# Reshaping a minibinder's interface with a CBS domain-containing protein

The starting design was a 77-residue minibinder that laid two helices against a CBS domain-containing protein from Gammaproteobacteria. Nothing was measured: all structures were predicted, and each effect came from comparing the modelled interfaces.

Target sequence: MRSTAVKDHISKIHLVFNPDMDVTNAINKLVELKINAAPVVNDQGDVVGLLTERDCLSAALKSGYFAESVGKVSDFMSKDVRLIEADESILHVAEQAEHERLKQYLVLDENRLIGYLGHHEILKALIVLRGAV

Starting binder: MEENLTPEERKEILLEFSRKKYKLIFALVFQNISPDEYEEKHKKIEELYDESIKKVKTVETARKFLELFEEMKKEIQ

The predicted pose of the binder on its target:
């Protein structure tokens, strides 16, 4: 039986920011690595936010396209981060994401940040669970 | 000799390993390296982390992995 647990369908976290980091440098890194969102983690290892391309658009326009520093990551990040547990059902998460038009989740296992789940990961999981290809 | 971690101690050390991993990933943000080099170094960080959670069973192995995380931090910085 193929697993429906979220932990089996996540992407690894490739990029993290600190809340005190200059937001312009964070935006440049997102663009350089072609990553559309990254968790913001404090020195204690807690997820305190998520910096997305949408969050960065306001900052970039205010700063003149990365020419000037306009603040810290914490000033622009989303603080209302959707967190889900590793053992939740991907099928239930997919229904909730579609119903509430949610874009992405950060995934925890016993308080450890283990991964990221966005539309791409959810769609890929639904294909795998149908036995496609 | 070797003292086995209790289940509670293991949970705490796994949290510490996760914290070390993300501090290493954050350190990569400040390196002036290509995206390909970034991904290669990120892969090495994840491999160390994966081995740490798979193999940690005793206080001594926990200490050994913490030292490996610190060594990698020095290589990045």
């Amino acid at each position: 039986m193929r697993s429906t647990a979220v932990k089996d369908h996540i992407s690894k976290i490739h990029l993290v920011f600190n809340p005190d980091m200059d937001v312009t440098n964070a935006i440049n890194k997102l663009v350089e690595l072609k990553i559309n969102a990254a968790p913001v983690v404090n020195d204690q290892g807690d997820v305190v936010g998520l910096l997305t391309e949408r969050d960065c658009l306001s900052a970039a326009l205010k700063s003149g396209y990365f020419a000037e520093s306009v603040g810290k990551v914490s000033d622009f990040m989303s603080k209302d981060v959707r967190l889900i547990e590793a053992d939740e059902s991907i099928l239930h998460v997919a229904e909730q994401a579609e119903h509430e038009r949610l874009k992405q989740y950060l995934v925890l296992d016993e308080n450890r940040l283990i991964g990221y789940l966005g539309h791409h990961e959810i769609l890929k999981a639904l294909i795998v669970l149908r036995g496609a290809v | 000799m070797e003292e086995n971690l209790t289940p509670e101690e293991r949970k705490e050390i796994l949290l510490e390993f996760s914290r070390k991993k993300y501090k290493l990933i954050f350190a990569l943000v400040f390196q002036n390296i290509s995206p390909d080099e970034y991904e290669e170094k990120h892969k090495k960080i994840e491999e160390l982390y994966d081995e740490s959670i798979k193999k940690v069973k005793t206080v001594e192995t926990a200490r050994k992995f913490l030292e490996l995380f610190e060594e990698m931090k020095k290589e990045i910085q």

On the binder's first helix, Tyr22, Ile25, Phe26 and Val29 covered a largely nonpolar target patch around Val16, Phe17 and Met21. On the second, Tyr38, Glu39 and His42 gathered around target His14. Binder Leu14, Leu15, Ser18 and Tyr49 met target Arg112.

Every round was built on and compared with the reference, the best design so far, beginning with this one. Substitutions always refer to the binder.

## Round 1: Leu15→Ile/Ser18→Pro

Leu15 had rested against target Asn111 and Arg112, and Ser18 against Arg112. The pair was predicted to destabilize the complex severely, leaving no reliable binding mode. Proline lacks the backbone NH that a helix relies on, so it may have distorted the first helix.

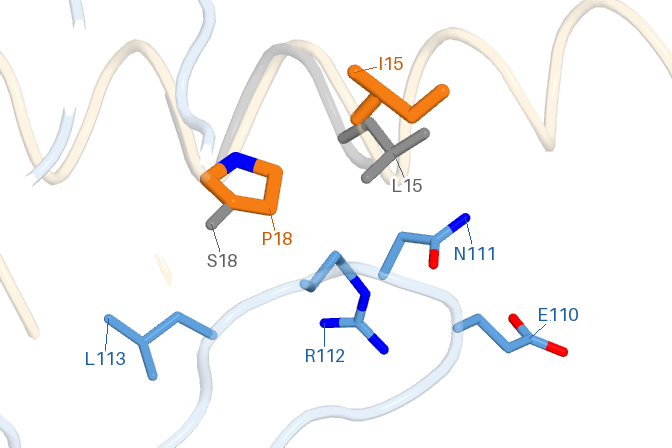
Leu15→Ile/Ser18→Pro overlaid on the reference pose near target Asn111 and Arg112, with old side chains gray, new ones orange and target residues blue. In every panel, a dashed line is a polar contact in that particular model; the description keeps to bonds found in a majority of the models.

## Round 2: Leu14→Lys/Pro35→Ala

Leu14 had contacted target Arg112, and Pro35, on the second helix, target Leu33. The model predicted destabilization. Both replacements only grazed the target, and binder Tyr22 lost its hold on target Leu113. Lysine beside arginine may have been repelled, while alanine offered less surface to pack.

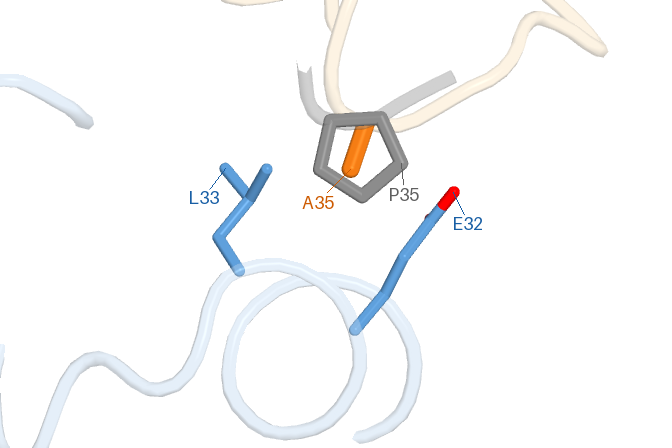
Pro35→Ala beside target Glu32 and Leu33.

## Round 3: Lys11→Arg/His42→Lys

Lys11 had brushed target Glu110, whereas His42 hydrogen-bonded to target His14 and the Ile13 backbone. Strong destabilization was predicted, and the binder could not be placed with confidence. A long, charged lysine plausibly fitted poorly where the compact ring had been.

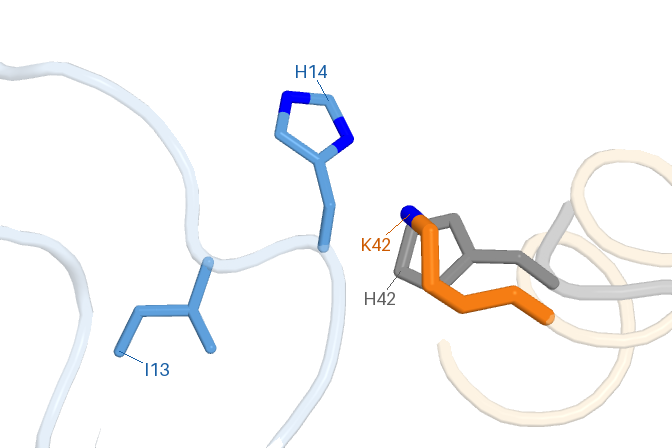
His42→Lys with target Ile13 and His14.

## Round 4: His42→Lys/Ile53→Val

The same change to His42, beside target His14, was paired with shortening Ile53, which had no lasting target contact. This too was predicted to destabilize the complex greatly, with no dependable pose. Sharing Lys42 with the previous round made it the likelier cause.

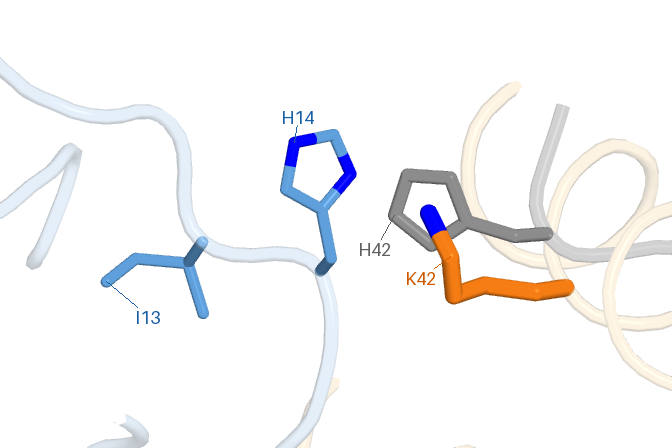
His42→Lys near target Ile13 and His14.

## Round 5: Phe26→Leu/Tyr38→Phe

Phe26 had covered target Val16, Phe17, Asn18 and Met21. Tyr38 had hydrogen-bonded to the target's His14 backbone and leaned on its Lys29 and Leu33. The variant was predicted to destabilize the complex. Leu26 fell short of Met21, and Phe38, lacking a hydroxyl, lost the hydrogen bond. Either loss could have mattered.

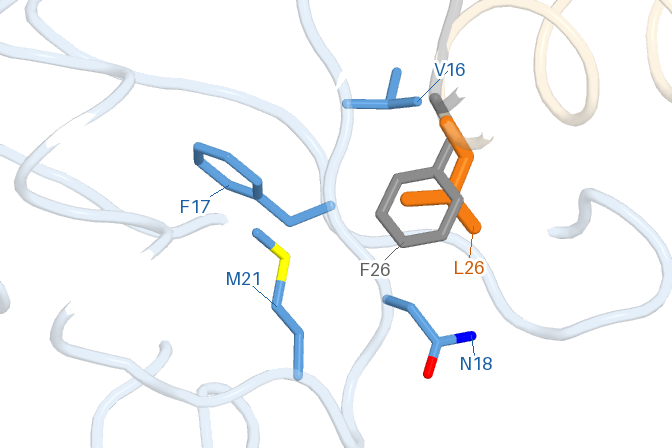
Phe26→Leu against target Val16, Phe17, Asn18 and Met21.

## Round 6: Tyr22→Arg/Lys23→Arg

Tyr22 had nestled among target Ile13, Val16 and Leu113, hydrogen-bonding to the Leu113 backbone, while Lys23 skimmed target Asp43. The prediction was a steep loss of stability, without a trustworthy pose. Burying arginine's charge among nonpolar side chains was probably costly.

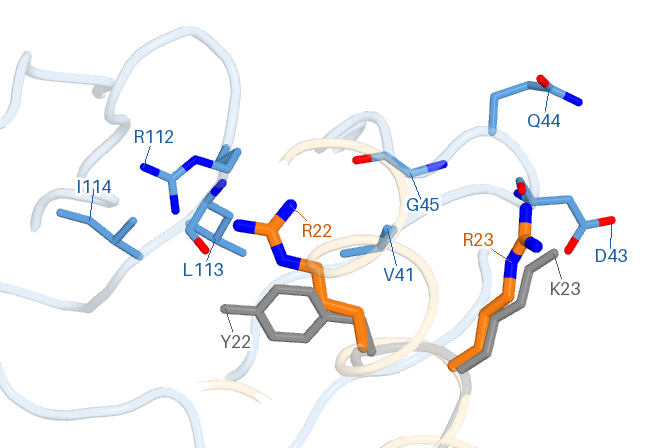
Tyr22→Arg/Lys23→Arg overlaid on the reference pose near target Val41, Asp43 and Leu113.

## Round 7: Leu14→Val/Tyr22→Trp

Leu14 had lain against target Arg112, and Tyr22 between target Ile13, Val16 and Leu113. Together the substitutions were predicted to destabilize the complex heavily, and docking became uncertain. Tryptophan may have been too bulky, though valine's shorter reach and weaker helix preference could also have contributed.

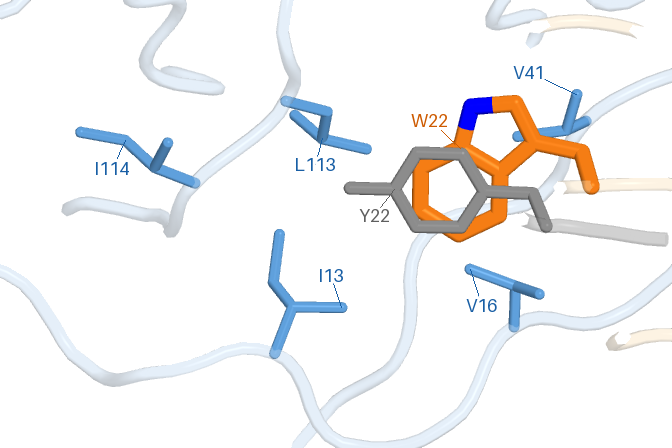
Tyr22→Trp among target Ile13, Val16 and Leu113.

## Round 8: Phe26→His/Glu46→Asp

Phe26 had occupied the patch around target Phe17, and Glu46 had touched target Lys12. Predicted stability was essentially unchanged. His26 kept the packing and added hydrogen bonds to the target backbone at Phe17 and Val41, while Asp46 hardly reached Lys12. A flat ring apparently served at position 26 even when polar.

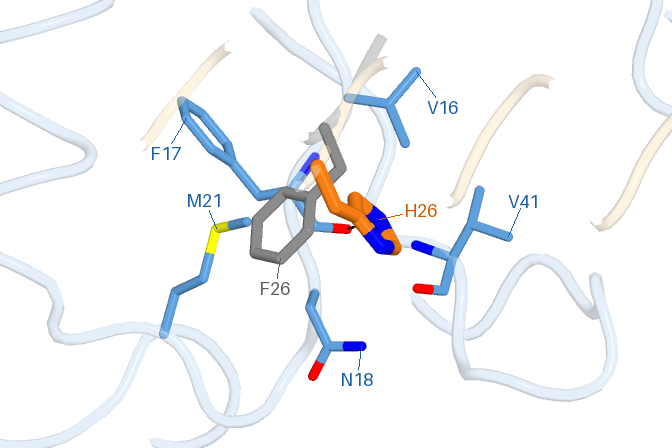
Phe26→His with target Val16, Phe17, Met21 and Val41.

## Round 9: Tyr22→Lys/Val29→Ile

Tyr22 had filled the site by target Val16 and Leu113, and Val29 had met target Met21 and Lys29. A large destabilization was predicted, with no credible placement of the binder. As with arginine, charge at position 22 was the likelier problem, although isoleucine was never tested separately.

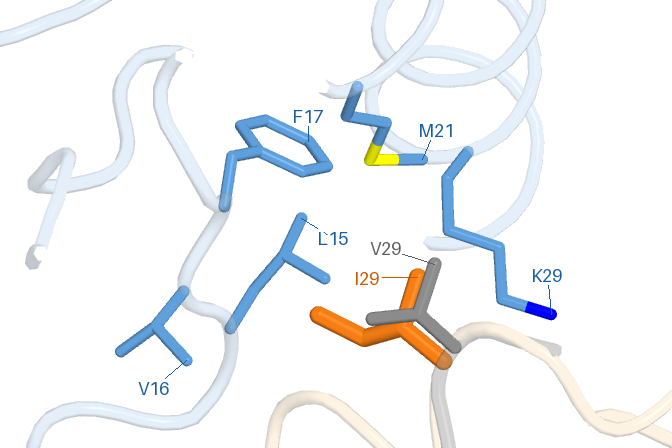
Val29→Ile overlaid on the reference pose near target Phe17, Met21 and Lys29.

## Round 10: Leu14→Asn/Tyr49→His

Both original residues had engaged target Arg112, Leu14 by packing and Tyr49 through a hydrogen bond. Replacing them was predicted to destabilize the complex sharply. Asn14 lost steady contact, and His49 touched Arg112 without the hydrogen bond. A new salt bridge from binder Asp50 to that arginine seemingly could not compensate.

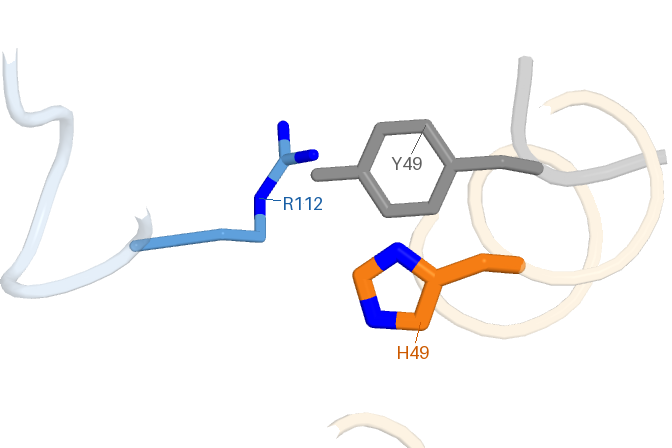
Tyr49→His beside target Arg112.

## Round 11: Tyr22→Phe/Phe26→Tyr

Tyr22 had hydrogen-bonded to the target's Leu113 backbone, and Phe26 had spanned target Val16 to Met21. The swap left predicted stability about level. Phe22 kept its packing without the hydrogen bond, and Tyr26 gave up only Met21. The ring at position 22 therefore seemed more important than its hydroxyl.

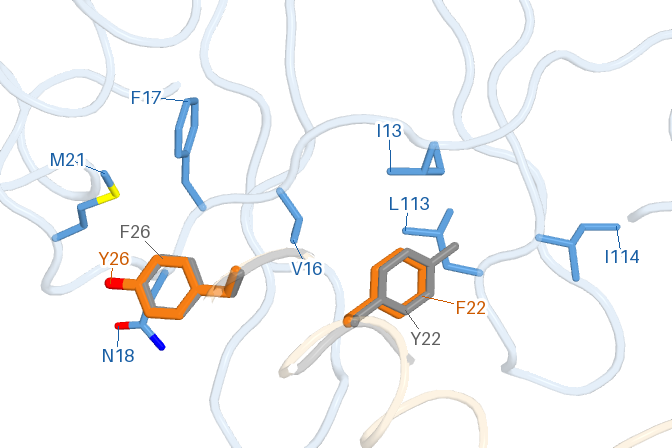
Tyr22→Phe/Phe26→Tyr near target Ile13, Val16, Phe17 and Leu113.

## Round 12: Lys11→Leu/Arg19→Ala

Lys11 had scarcely reached target Glu110, but Arg19 had lain along target Gln44 and hydrogen-bonded to its backbone. The complex was predicted to be far less stable, and its arrangement was unresolved. Losing arginine's long side chain may have removed useful support.

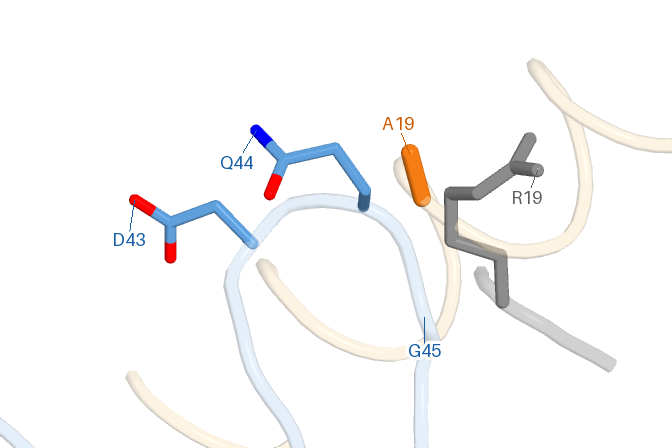
Arg19→Ala near target Asp43, Gln44 and Gly45.

## Round 13: Leu15→Glu/Lys23→Tyr

Leu15 had contacted target Asn111 and Arg112, with Lys23 just within reach of target Asp43. The model predicted pronounced destabilization. Glu15 retained only Arg112, Tyr23 found no steady partner, and binder Phe26 slipped off target Met21. The added acid and lost base may have been unfavorable near target Glu110 and Asp43.

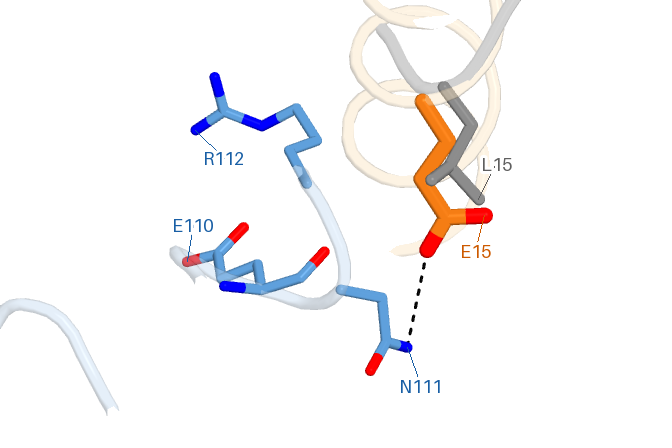
Leu15→Glu near target Glu110, Asn111 and Arg112.

## Round 14: Phe26→Tyr/His42→Ser

Phe26 had sat against target Phe17 and its neighbors, and His42 had bonded to target Ile13 and His14. No appreciable change in stability was predicted. Tyr26 added a hydrogen bond to the target's Val41 backbone, while Ser42 made only glancing contact. Unless that gain masked a loss, the trouble with Lys42 probably lay in lysine itself more than in removing histidine.

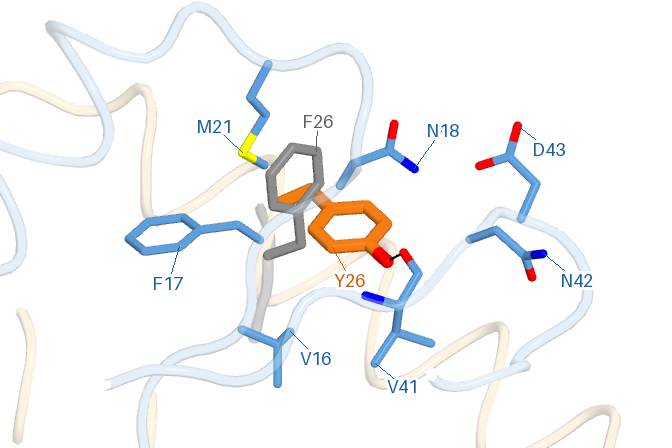
Phe26→Tyr with target Val16, Phe17, Met21 and Val41.

## Round 15: Leu15→Ala/Glu46→Gln

Leu15 had adjoined target Asn111 and Arg112, and Glu46 target Lys12. These substitutions were predicted to destabilize the complex drastically, yielding no convincing pose. Neutralizing the acid beside Lys12 may have hurt, but its effect could not be separated from alanine's.

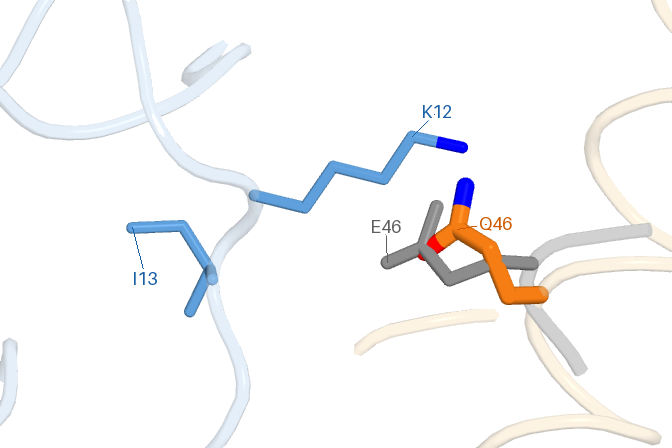
Glu46→Gln near target Lys12 and Ile13.

## Round 16: Ile25→Met/Glu39→Thr

Ile25 had pressed on target Leu15 and Val16, and Glu39 had hydrogen-bonded to target His14. The predicted effect on stability was neutral. Met25 extended its packing to His14, while Thr39 lost contact. Glutamate's hydrogen bond appeared dispensable, or was offset by methionine's reach.

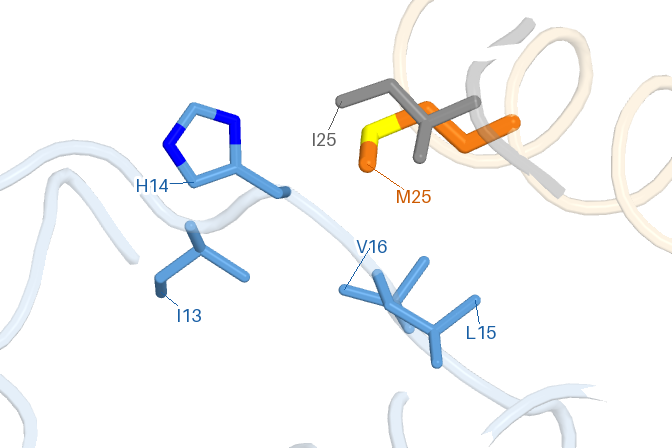
Ile25→Met against target His14, Leu15 and Val16.

## Round 17: Lys11→Arg/Glu39→Phe

Lys11 had lightly touched target Glu110, and Glu39 had bonded to target His14. This combination was predicted to stabilize the complex and became the reference. Phe39 packed against target His14, Leu33 and Ile35, whereas Arg11 made no persistent contact. Covering that largely nonpolar surface was the likely benefit, although neither substitution was tested alone.

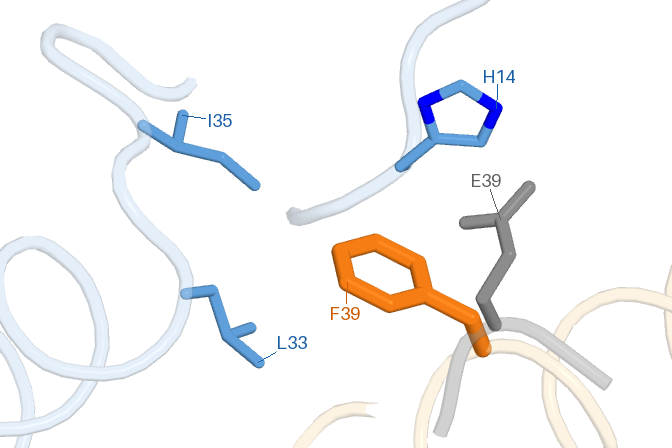
Glu39→Phe with target His14, Leu33 and Ile35.

## Round 18: Leu14→Lys/His42→Lys

In the new reference, Leu14 lay on target Arg112 and His42 on target His14. The two lysines were predicted to destabilize the complex profoundly, leaving its geometry in doubt. Both had accompanied earlier losses, suggesting that positive charge suited neither site.

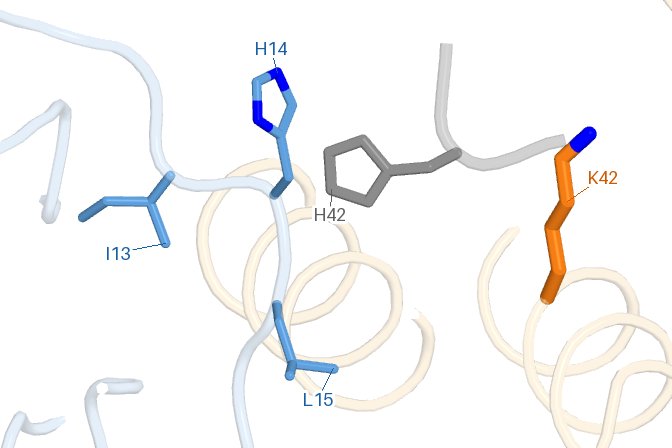
His42→Lys overlaid on the reference pose near target Ile13, His14 and Leu15.

## Round 19: Leu15→Gln/Leu28→Met

Leu15 had touched target Asn111 and Arg112, while Leu28 had no regular partner on the target. Stabilization was predicted, and both substitutions entered the reference. Neither new side chain held a steady contact, so direct interactions did not explain the gain. A shift in seating may have helped: binder Phe30 now met target Phe17 and Met21, and the Val29 backbone hydrogen-bonded to target Lys29, although binder Arg19 lost its hydrogen bond.

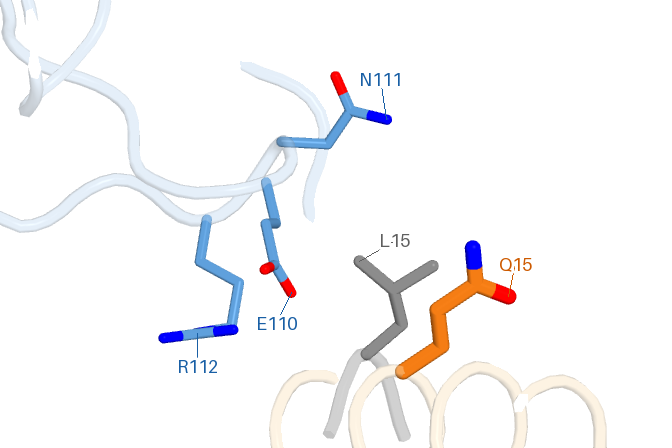
Leu15→Gln near target Glu110, Asn111 and Arg112.

## The final design

The best design carried Lys11→Arg/Leu15→Gln/Leu28→Met/Glu39→Phe. It was predicted to form a more stable complex than the starting design, with a confidently modelled interface.

Final binder: MEENLTPEERREILQEFSRKKYKLIFAMVFQNISPDEYFEKHKKIEELYDESIKKVKTVETARKFLELFEEMKKEIQ

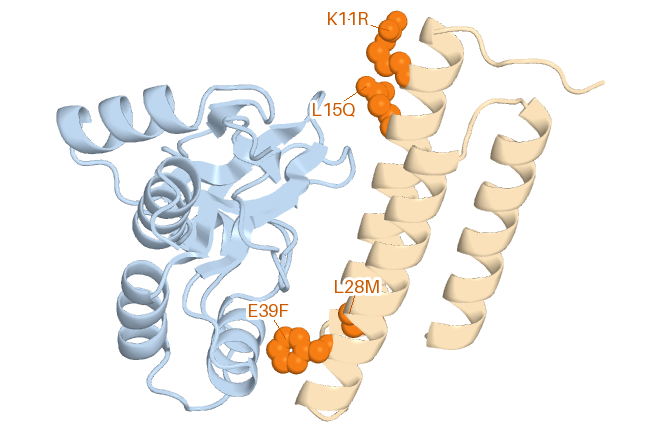
The whole final complex, with the target pale blue, the binder pale orange and side chains that differ from the start as orange spheres.

## What this target wants from a binder

The predictions favored rings over the target's patch around Val16, Phe17, Met21 and Val41: tyrosine or phenylalanine at binder position 22, and phenylalanine, tyrosine or histidine at 26, flanked by Val29 and Phe30. Around target His14 and Leu33, they favored Pro35, Phe39 and a Tyr38 able to bond to the backbone, with histidine or serine at 42. At the edges, the best design kept Arg19 against target Gln44 and Tyr49 bonded to target Arg112.

The predictions argued against positive charge at binder positions 22 and 42, tryptophan at 22, proline at 18 and replacing Leu14. Position 15 accepted glutamine, though variants with isoleucine, glutamate or alanine there fared poorly. Because substitutions came in pairs, these preferences remain inferences, firmest where a pattern recurred.